The target is a UPF0033 domain-containing protein from Bacteroides.

Target sequence: MKTINTCEEIRYNPLVPAVAAIATAKPGESIKIIMNDSSAFSDIKAYLSEQKIGFREIYDGEKMSLEFTKHEAI

Starting nanobody, numbered sequentially: QVQLVETGGGLVQPGGSLKLSCAASGSLSSLLMVGWYRQAPGKQRELVATMFDDDTTISEDSVKGRFTISRDNAKNTVYLQMNSLKPEDTAVYYCNALIFPPRFYSYWGQGTQVTVSS

This is the structural model for those sequences.
């Protein structure tokens, strides 16, 4: 499982590393995105839903995570 | 509402070049990313190249060094310069824009056919 931690991102927009991870993920690859920005977290959930990708929400203290698997190739 | 119109597709020989354009109409004031996807017959749509609002770019490994994404904000247009084209690049190329706020909206163009063949 590949883990992307946006909590250490210096940039102003944590959506960039999150969307990049989703867009570049290979078919069958499992991804975990760790965020501490609830607005960005909500936006990433909307993005995954638009891509028709199922995901799990994981809450661990102040950290919020999404786990999903990119669609497999036929 | 945003409309995306792709142009620049066509038939080209291997090793050739094409420049795709994606003209946007409507408001792009909240653009998060804009880029290009492609879909070959019998395959899933795949990322080709995308550009984020901070000008960060990503591209698929198979096109790195050959394809370059750029944009002209004054013209509301995104470009894909495709060089050293191969038969494997044959696909319908789609422009995609991701816009927020207030909520996520994803917009797609109708696509433009690129065929690389002798």
């Amino acid at each position: 499982m590949k883990t992307i931690n946006t909590c250490e991102e210096i940039r102003y927009n944590p959506l960039v590393p999150a969307v990049a991870a989703i867009a570049t993920a290979k078919p069958g690859e499992s991804i975990k995105i760790i965020m501490n920005d609830s607005s960005a977290f909500s936006d990433i959930k909307a993005y995954l839903s638009e891509q028709k990708i199922g995901f799990r929400e994981i809450y661990d203290g102040e950290k919020m995570s999404l786990e999903f698997t990119k669609h497999e190739a036929i | 509402q945003v409309q995306l119109v792709e142009t620049g597709g066509g038939l080209v020989q291997p090793g050739g070049s094409l420049k795709l354009s994606c003209a946007a109409s409507g408001s792009l004031s909240s653009l998060l990313m804009v880029g290009w996807y492609r879909q070959a017959p019998g395959k899933q749509r795949e990322l080709v190249a995308t550009m984020f609002d901070d000008d960060t770019t990503i591209s698929e490994d198979s096109v790195k060094g050959r394809f370059t994404i750029s944009r002209d904000n004054a013209k509301n247009t995104v470009y894909l310069q495709m060089n050293s084209l191969k038969p494997e690049d044959t696909a319908v190329y789609y422009c995609n824009a991701l816009i927020f706020p207030p909520r996520f909206y994803s917009y797609w163009g109708q696509g433009t056919q690129v065929t690389v063949s002798s």

All structures and binding effects here are predictions, not measurements, and may be mistaken.

## Trial 1: Positions 104 and 106

Q: What do F104->E and S106->V, both in the binder's CDR3 loop, do to binding?

A: Predicted affinity is about unchanged, and the starting design remains the parent sequence. An aromatic ring becomes an acid and a small polar residue turns hydrophobic, but neither design has a reliable pose from which to read contacts.

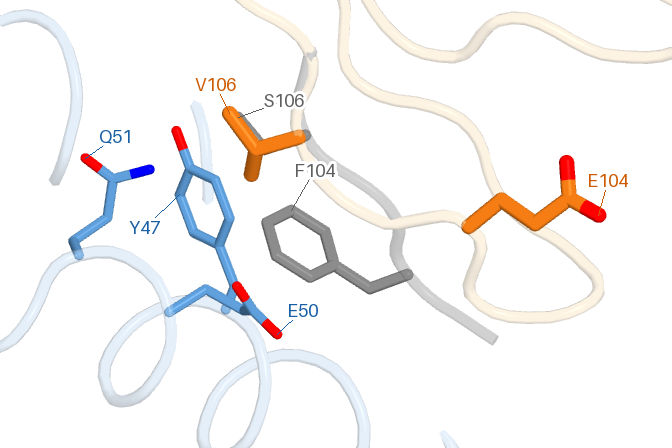
F104->E and S106->V near target Y47, E50 and Q51 (blue), with old side chains (gray) overlaid on the new (orange). These views use one predicted model apiece and draw its polar contacts as dashes; only those that persist from model to model count as bonds in the text.

## Trial 2: Positions 32 and 100

Q: How does the binder fare with L32->G in CDR1 and F100->Y in CDR3?

A: It comes out behind in the prediction. One replacement removes a hydrophobic side chain and the other adds a hydroxyl. With the binder's placement still uncertain, contacts cannot explain the decline.

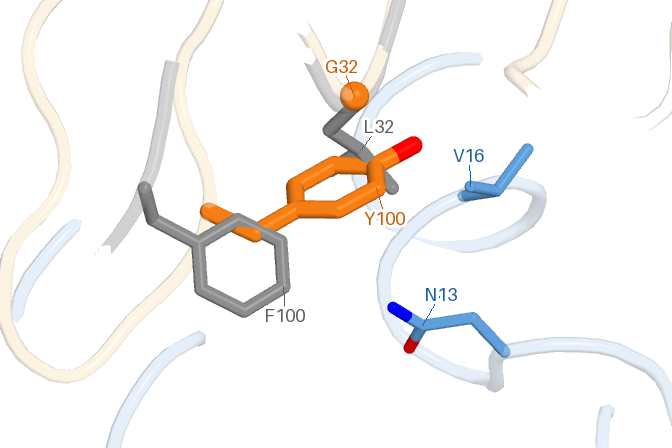
L32->G and F100->Y near target N13 and V16, with the old binder overlaid on the new pose.

## Trial 3: Positions 52 and 54

Q: What about F52->P and D54->N in CDR2?

A: The pair is expected to reduce affinity. Proline constrains the backbone and asparagine removes a negative charge, but there is no dependable pose to show whether either effect matters.

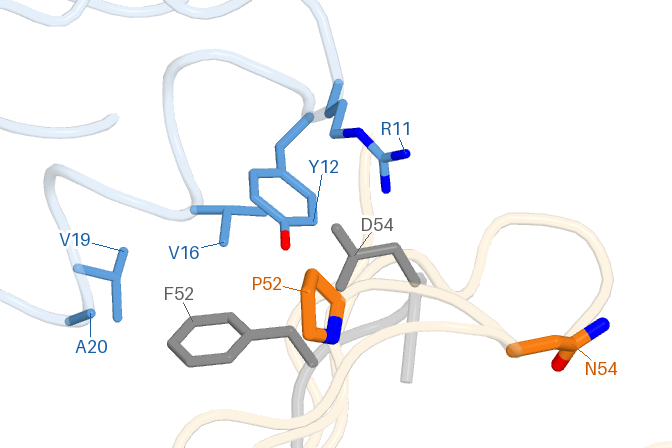
F52->P and D54->N with target R11, Y12, V16, V19 and A20.

## Trial 4: Positions 104 and 106

Q: Suppose CDR3 takes F104->L and S106->D. What follows?

A: This variant is expected to be a stronger binder and becomes the parent sequence. A credible pose now emerges: binder L104 nestles against target V19, I44 and Y47, while binder D106 touches that tyrosine and hydrogen-bonds to it. Leucine suits a hydrophobic patch and aspartate can accept a bond from a hydroxyl, so either may contribute.

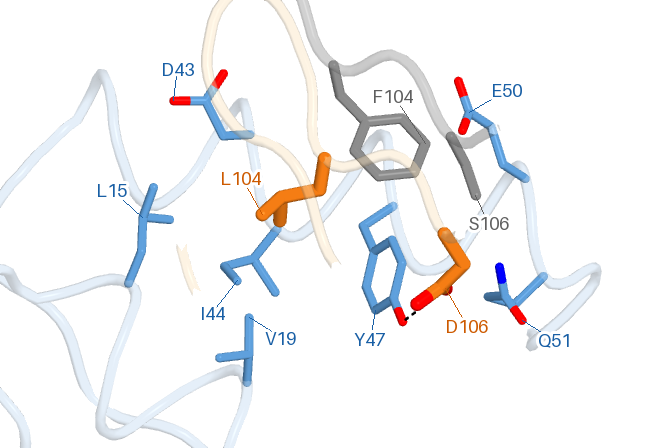
F104->L and S106->D with target residues including V19, I44 and Y47.

## Trial 5: Positions 52 and 100

Q: What happens when F52->L in CDR2 accompanies F100->Y in CDR3?

A: The pair is predicted to boost binding, and both are carried forward. Binder F52 touched target V16 and A20; the smaller leucine keeps only V16, while binder M33 gains contact with target V19 and A20. Binder Y100 lies against target L15 and D43 as phenylalanine did, and adds a hydrogen bond to D43. That bond plausibly helps, which would point to L32->G as the liability in trial 2, though neither trial isolates the tyrosine.

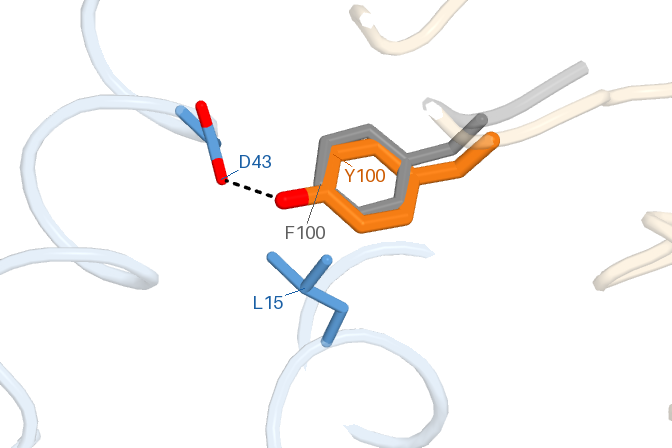
F100->Y with target L15 and D43.

## Trial 6: Positions 33 and 103

Q: How do M33->W in CDR1 and R103->K in CDR3 compare with the parent sequence?

A: They come out far behind in the prediction. Lysine preserves arginine's salt bridge to target E50. Tryptophan keeps methionine's contacts with target V19 and A20 and reaches A23, but binder I58 loses target T24 and binder L104 loses target I44. The bulky ring may be wedging the surfaces apart.

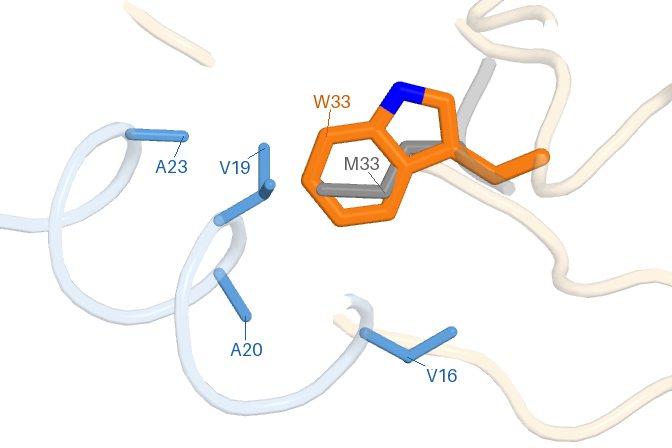
M33->W with target V16, V19, A20 and A23.

## Trial 7: Positions 33 and 52

Q: What if CDR1 and CDR2 each receive a glycine, through M33->G and L52->G?

A: The result is expected to be a much weaker binder. Neither glycine holds a steady contact, whereas methionine covered target V19 and A20, and leucine covered V16. The binder shifts, its L47 and I58 leaving target T24 as its Y37 arrives there. The deleted side chains probably help seat it on this hydrophobic helix.

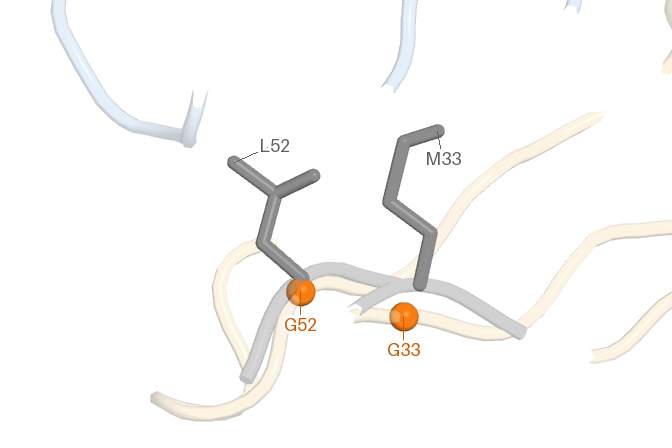
M33->G and L52->G, with the old binder overlaid on the new pose.

## Trial 8: Positions 101 and 102

Q: What comes of exchanging CDR3's prolines, with P101->S and P102->G?

A: The change is expected to enhance affinity, giving a new parent sequence. Local contacts do not explain it: before and after, position 101 has no steady partner and 102 only grazes target D43. Elsewhere, binder L32 gains target V19 while binder L104 loses target I44. Perhaps a more flexible loop lets its neighbours settle differently.

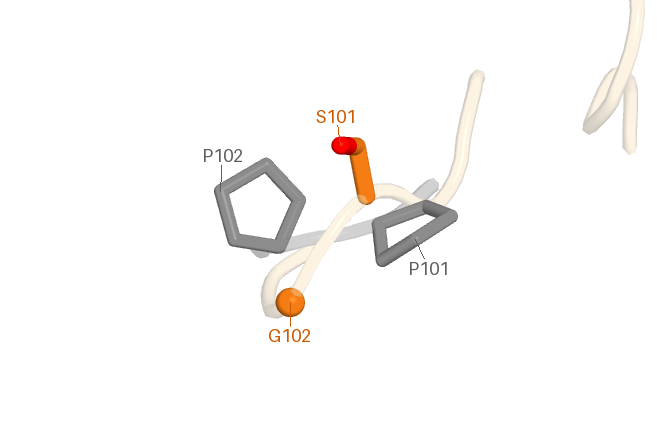
P101->S and P102->G, with no target residue near enough to show.

## Trial 9: Positions 32 and 98

Q: Which way do L32->H in CDR1 and L98->I in CDR3 move binding?

A: They are predicted to diminish it sharply. Histidine retains leucine's contacts with target L15 and V16 but loses V19. Isoleucine, branching nearer the backbone, keeps target V19 but loses Y47. A new hydrogen bond from binder Y37 to the backbone of target A23 apparently cannot offset the thinner hydrophobic packing.

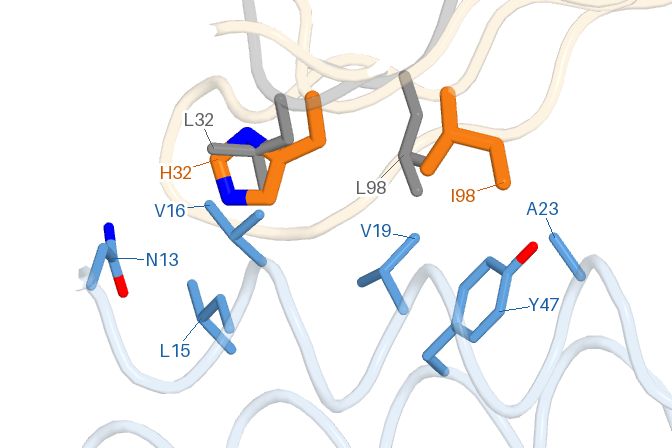
L32->H and L98->I with target residues including L15, V16, V19 and Y47.

## Trial 10: Positions 33 and 98

Q: And if L98->I is paired with M33->R in CDR1?

A: This is expected to reduce affinity greatly. Arginine keeps methionine's contacts with target V19 and A23, loses A20, and brings a charge to a nonpolar surface. Binder I98 again misses target Y47, and binder L32 loses target V19. Both L98->I variants fare badly, but each has a second suspect.

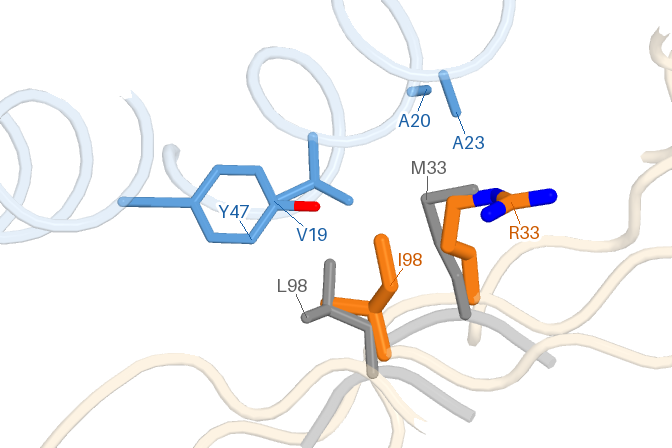
M33->R and L98->I with target V19, A20, A23 and Y47.

## Trial 11: Positions 104 and 106

Q: In CDR3, L104->V shortens one side chain and D106->W enlarges another. What is the net effect?

A: The variant comes out far behind in the prediction. Valine still meets target Y47 but trades V19 for L15. Tryptophan leans on target Y47 and Q51, which aspartate only brushes in the parent sequence. Extra contact there may be a poor substitute for leucine's reach to V19.

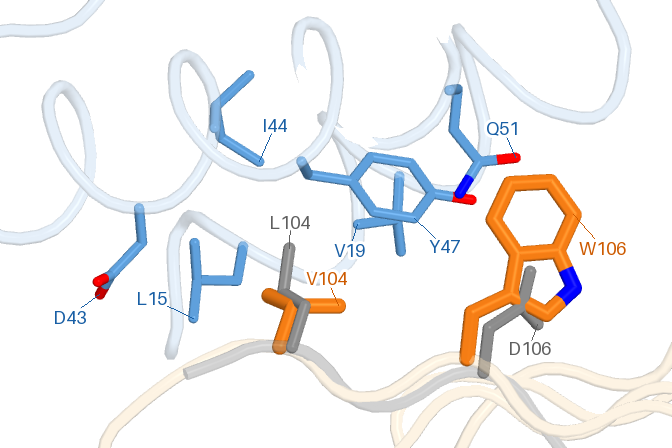
L104->V and D106->W with target residues including L15, V19, Y47 and Q51.

## Trial 12: Positions 52 and 53

Q: What happens when CDR2 returns to phenylalanine with L52->F, alongside D53->E?

A: A weaker binder is expected. Phenylalanine adds target A20 to its V16 contact, and glutamate rests on V16 where aspartate skimmed target Y12 and V16. However, binder L32 loses target V16 and binder M33 loses target A20, suggesting that the larger CDR2 residues displace CDR1.

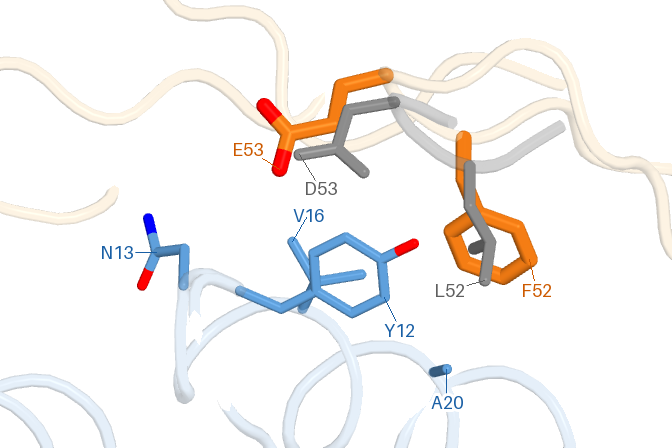
L52->F and D53->E with target Y12, N13, V16 and A20.

## Trial 13: Positions 32 and 104

Q: How does the binder respond to L32->F in CDR1 and L104->N in CDR3?

A: The pair is predicted to diminish binding severely, and no trustworthy pose remains. In the parent sequence, L32 covers target L15, V16 and V19, while L104 covers target V19 and Y47. A larger ring may fit poorly, or a polar amide may be unwelcome on this patch; the trial cannot separate them.

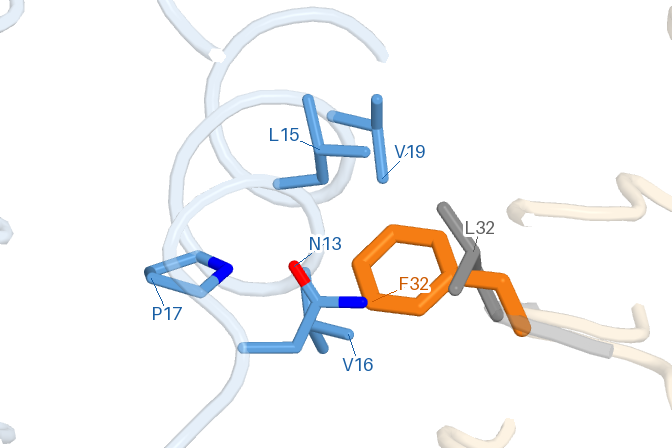
L32->F overlaid on the earlier pose, with target N13, L15, V16, P17 and V19.

## Trial 14: Positions 100 and 106

Q: What should we expect from Y100->R and D106->H in CDR3?

A: They come out behind in the prediction. Arginine stays against target L15 and replaces tyrosine's packing and hydrogen bond at D43 with a salt bridge. Histidine turns a light touch on target Y47 into packing and a hydrogen bond. Yet binder L104 loses target V19, which may outweigh those gains.

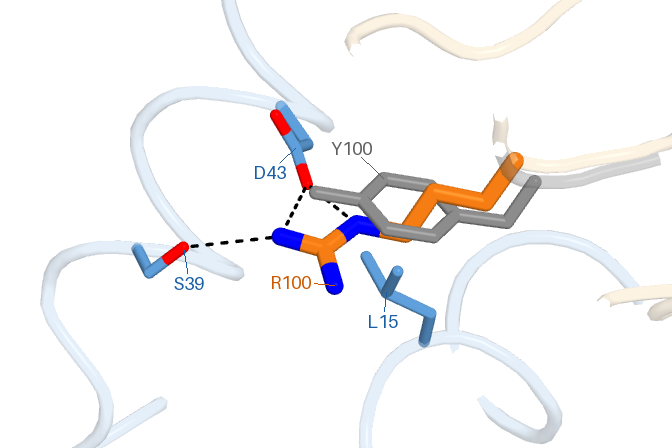
Y100->R with target L15, S39 and D43.

## Trial 15: Positions 52 and 58

Q: What if CDR2 becomes more polar, through L52->D and I58->N?

A: This is expected to reduce affinity. Aspartate still touches target V16 and adds a salt bridge to target R11, while asparagine keeps isoleucine's contact with target T24. The contacts alone do not explain the loss; stripping water from these polar groups may cost more than the bridge returns.

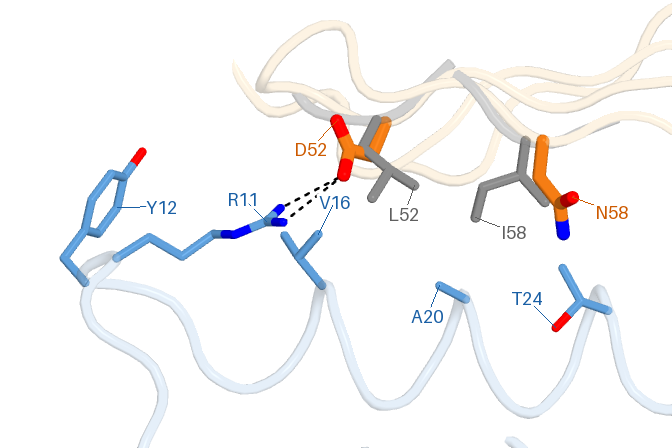
L52->D and I58->N with target residues including R11, V16 and T24.

## Trial 16: Positions 100 and 106

Q: Where does the combination of Y100->N and D106->H in CDR3 land?

A: It is expected to be a weaker binder. Asparagine only grazes target L15 and D43, giving up tyrosine's packing and hydrogen bond. Histidine again bonds to target Y47, but binder L32 loses target V16 and binder L104 again loses target V19. That recurring loss could stem from histidine or from removing tyrosine.

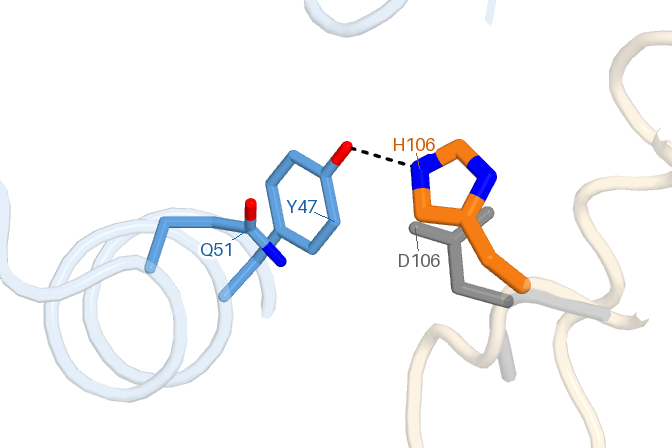
D106->H with target Y47 and Q51.

## The resulting design

The best design overall is: QVQLVETGGGLVQPGGSLKLSCAASGSLSSLLMVGWYRQAPGKQRELVATMLDDDTTISEDSVKGRFTISRDNAKNTVYLQMNSLKPEDTAVYYCNALIYSGRLYDYWGQGTQVTVSS

It carries F52->L, F100->Y, P101->S, P102->G, F104->L and S106->D. It comes out far ahead of the start in the prediction, with moderate confidence in the interface.

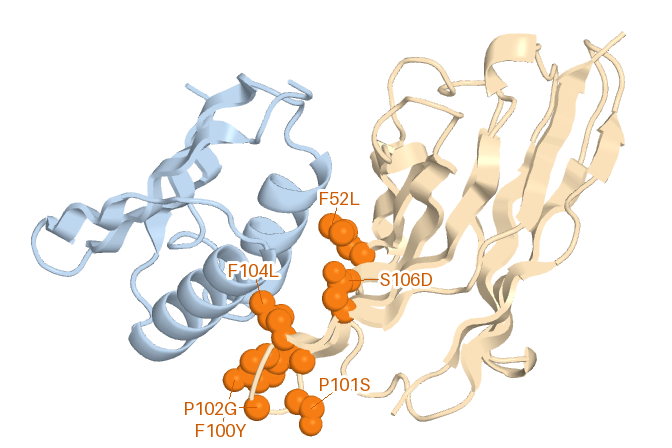
The final complex, with the target pale blue, the binder pale orange and side chains changed from the start as orange spheres.

The predictions favor medium-sized hydrophobic side chains over the target's helical surface at L15, V16, V19, A20, A23 and Y47. Binder L32, M33, L98 and L104 converge on target V19, and binder L52 covers V16. Around them, binder L47 and I58 meet target T24, binder Q44 touches target A73, and binder E60 forms a salt bridge with target K26.

In CDR3, they favor tyrosine at 100, which both packs and hydrogen-bonds to target D43, serine and glycine over the prolines, and aspartate at 106 alongside L104. Since replacements came in pairs, each individual preference is an inference.

The changes to avoid are those that erase, enlarge or polarize the binder's hydrophobic core contacts, or draw them away from target V19 and Y47. In these predictions, a new hydrogen bond or salt bridge does not make up for disturbing that patch.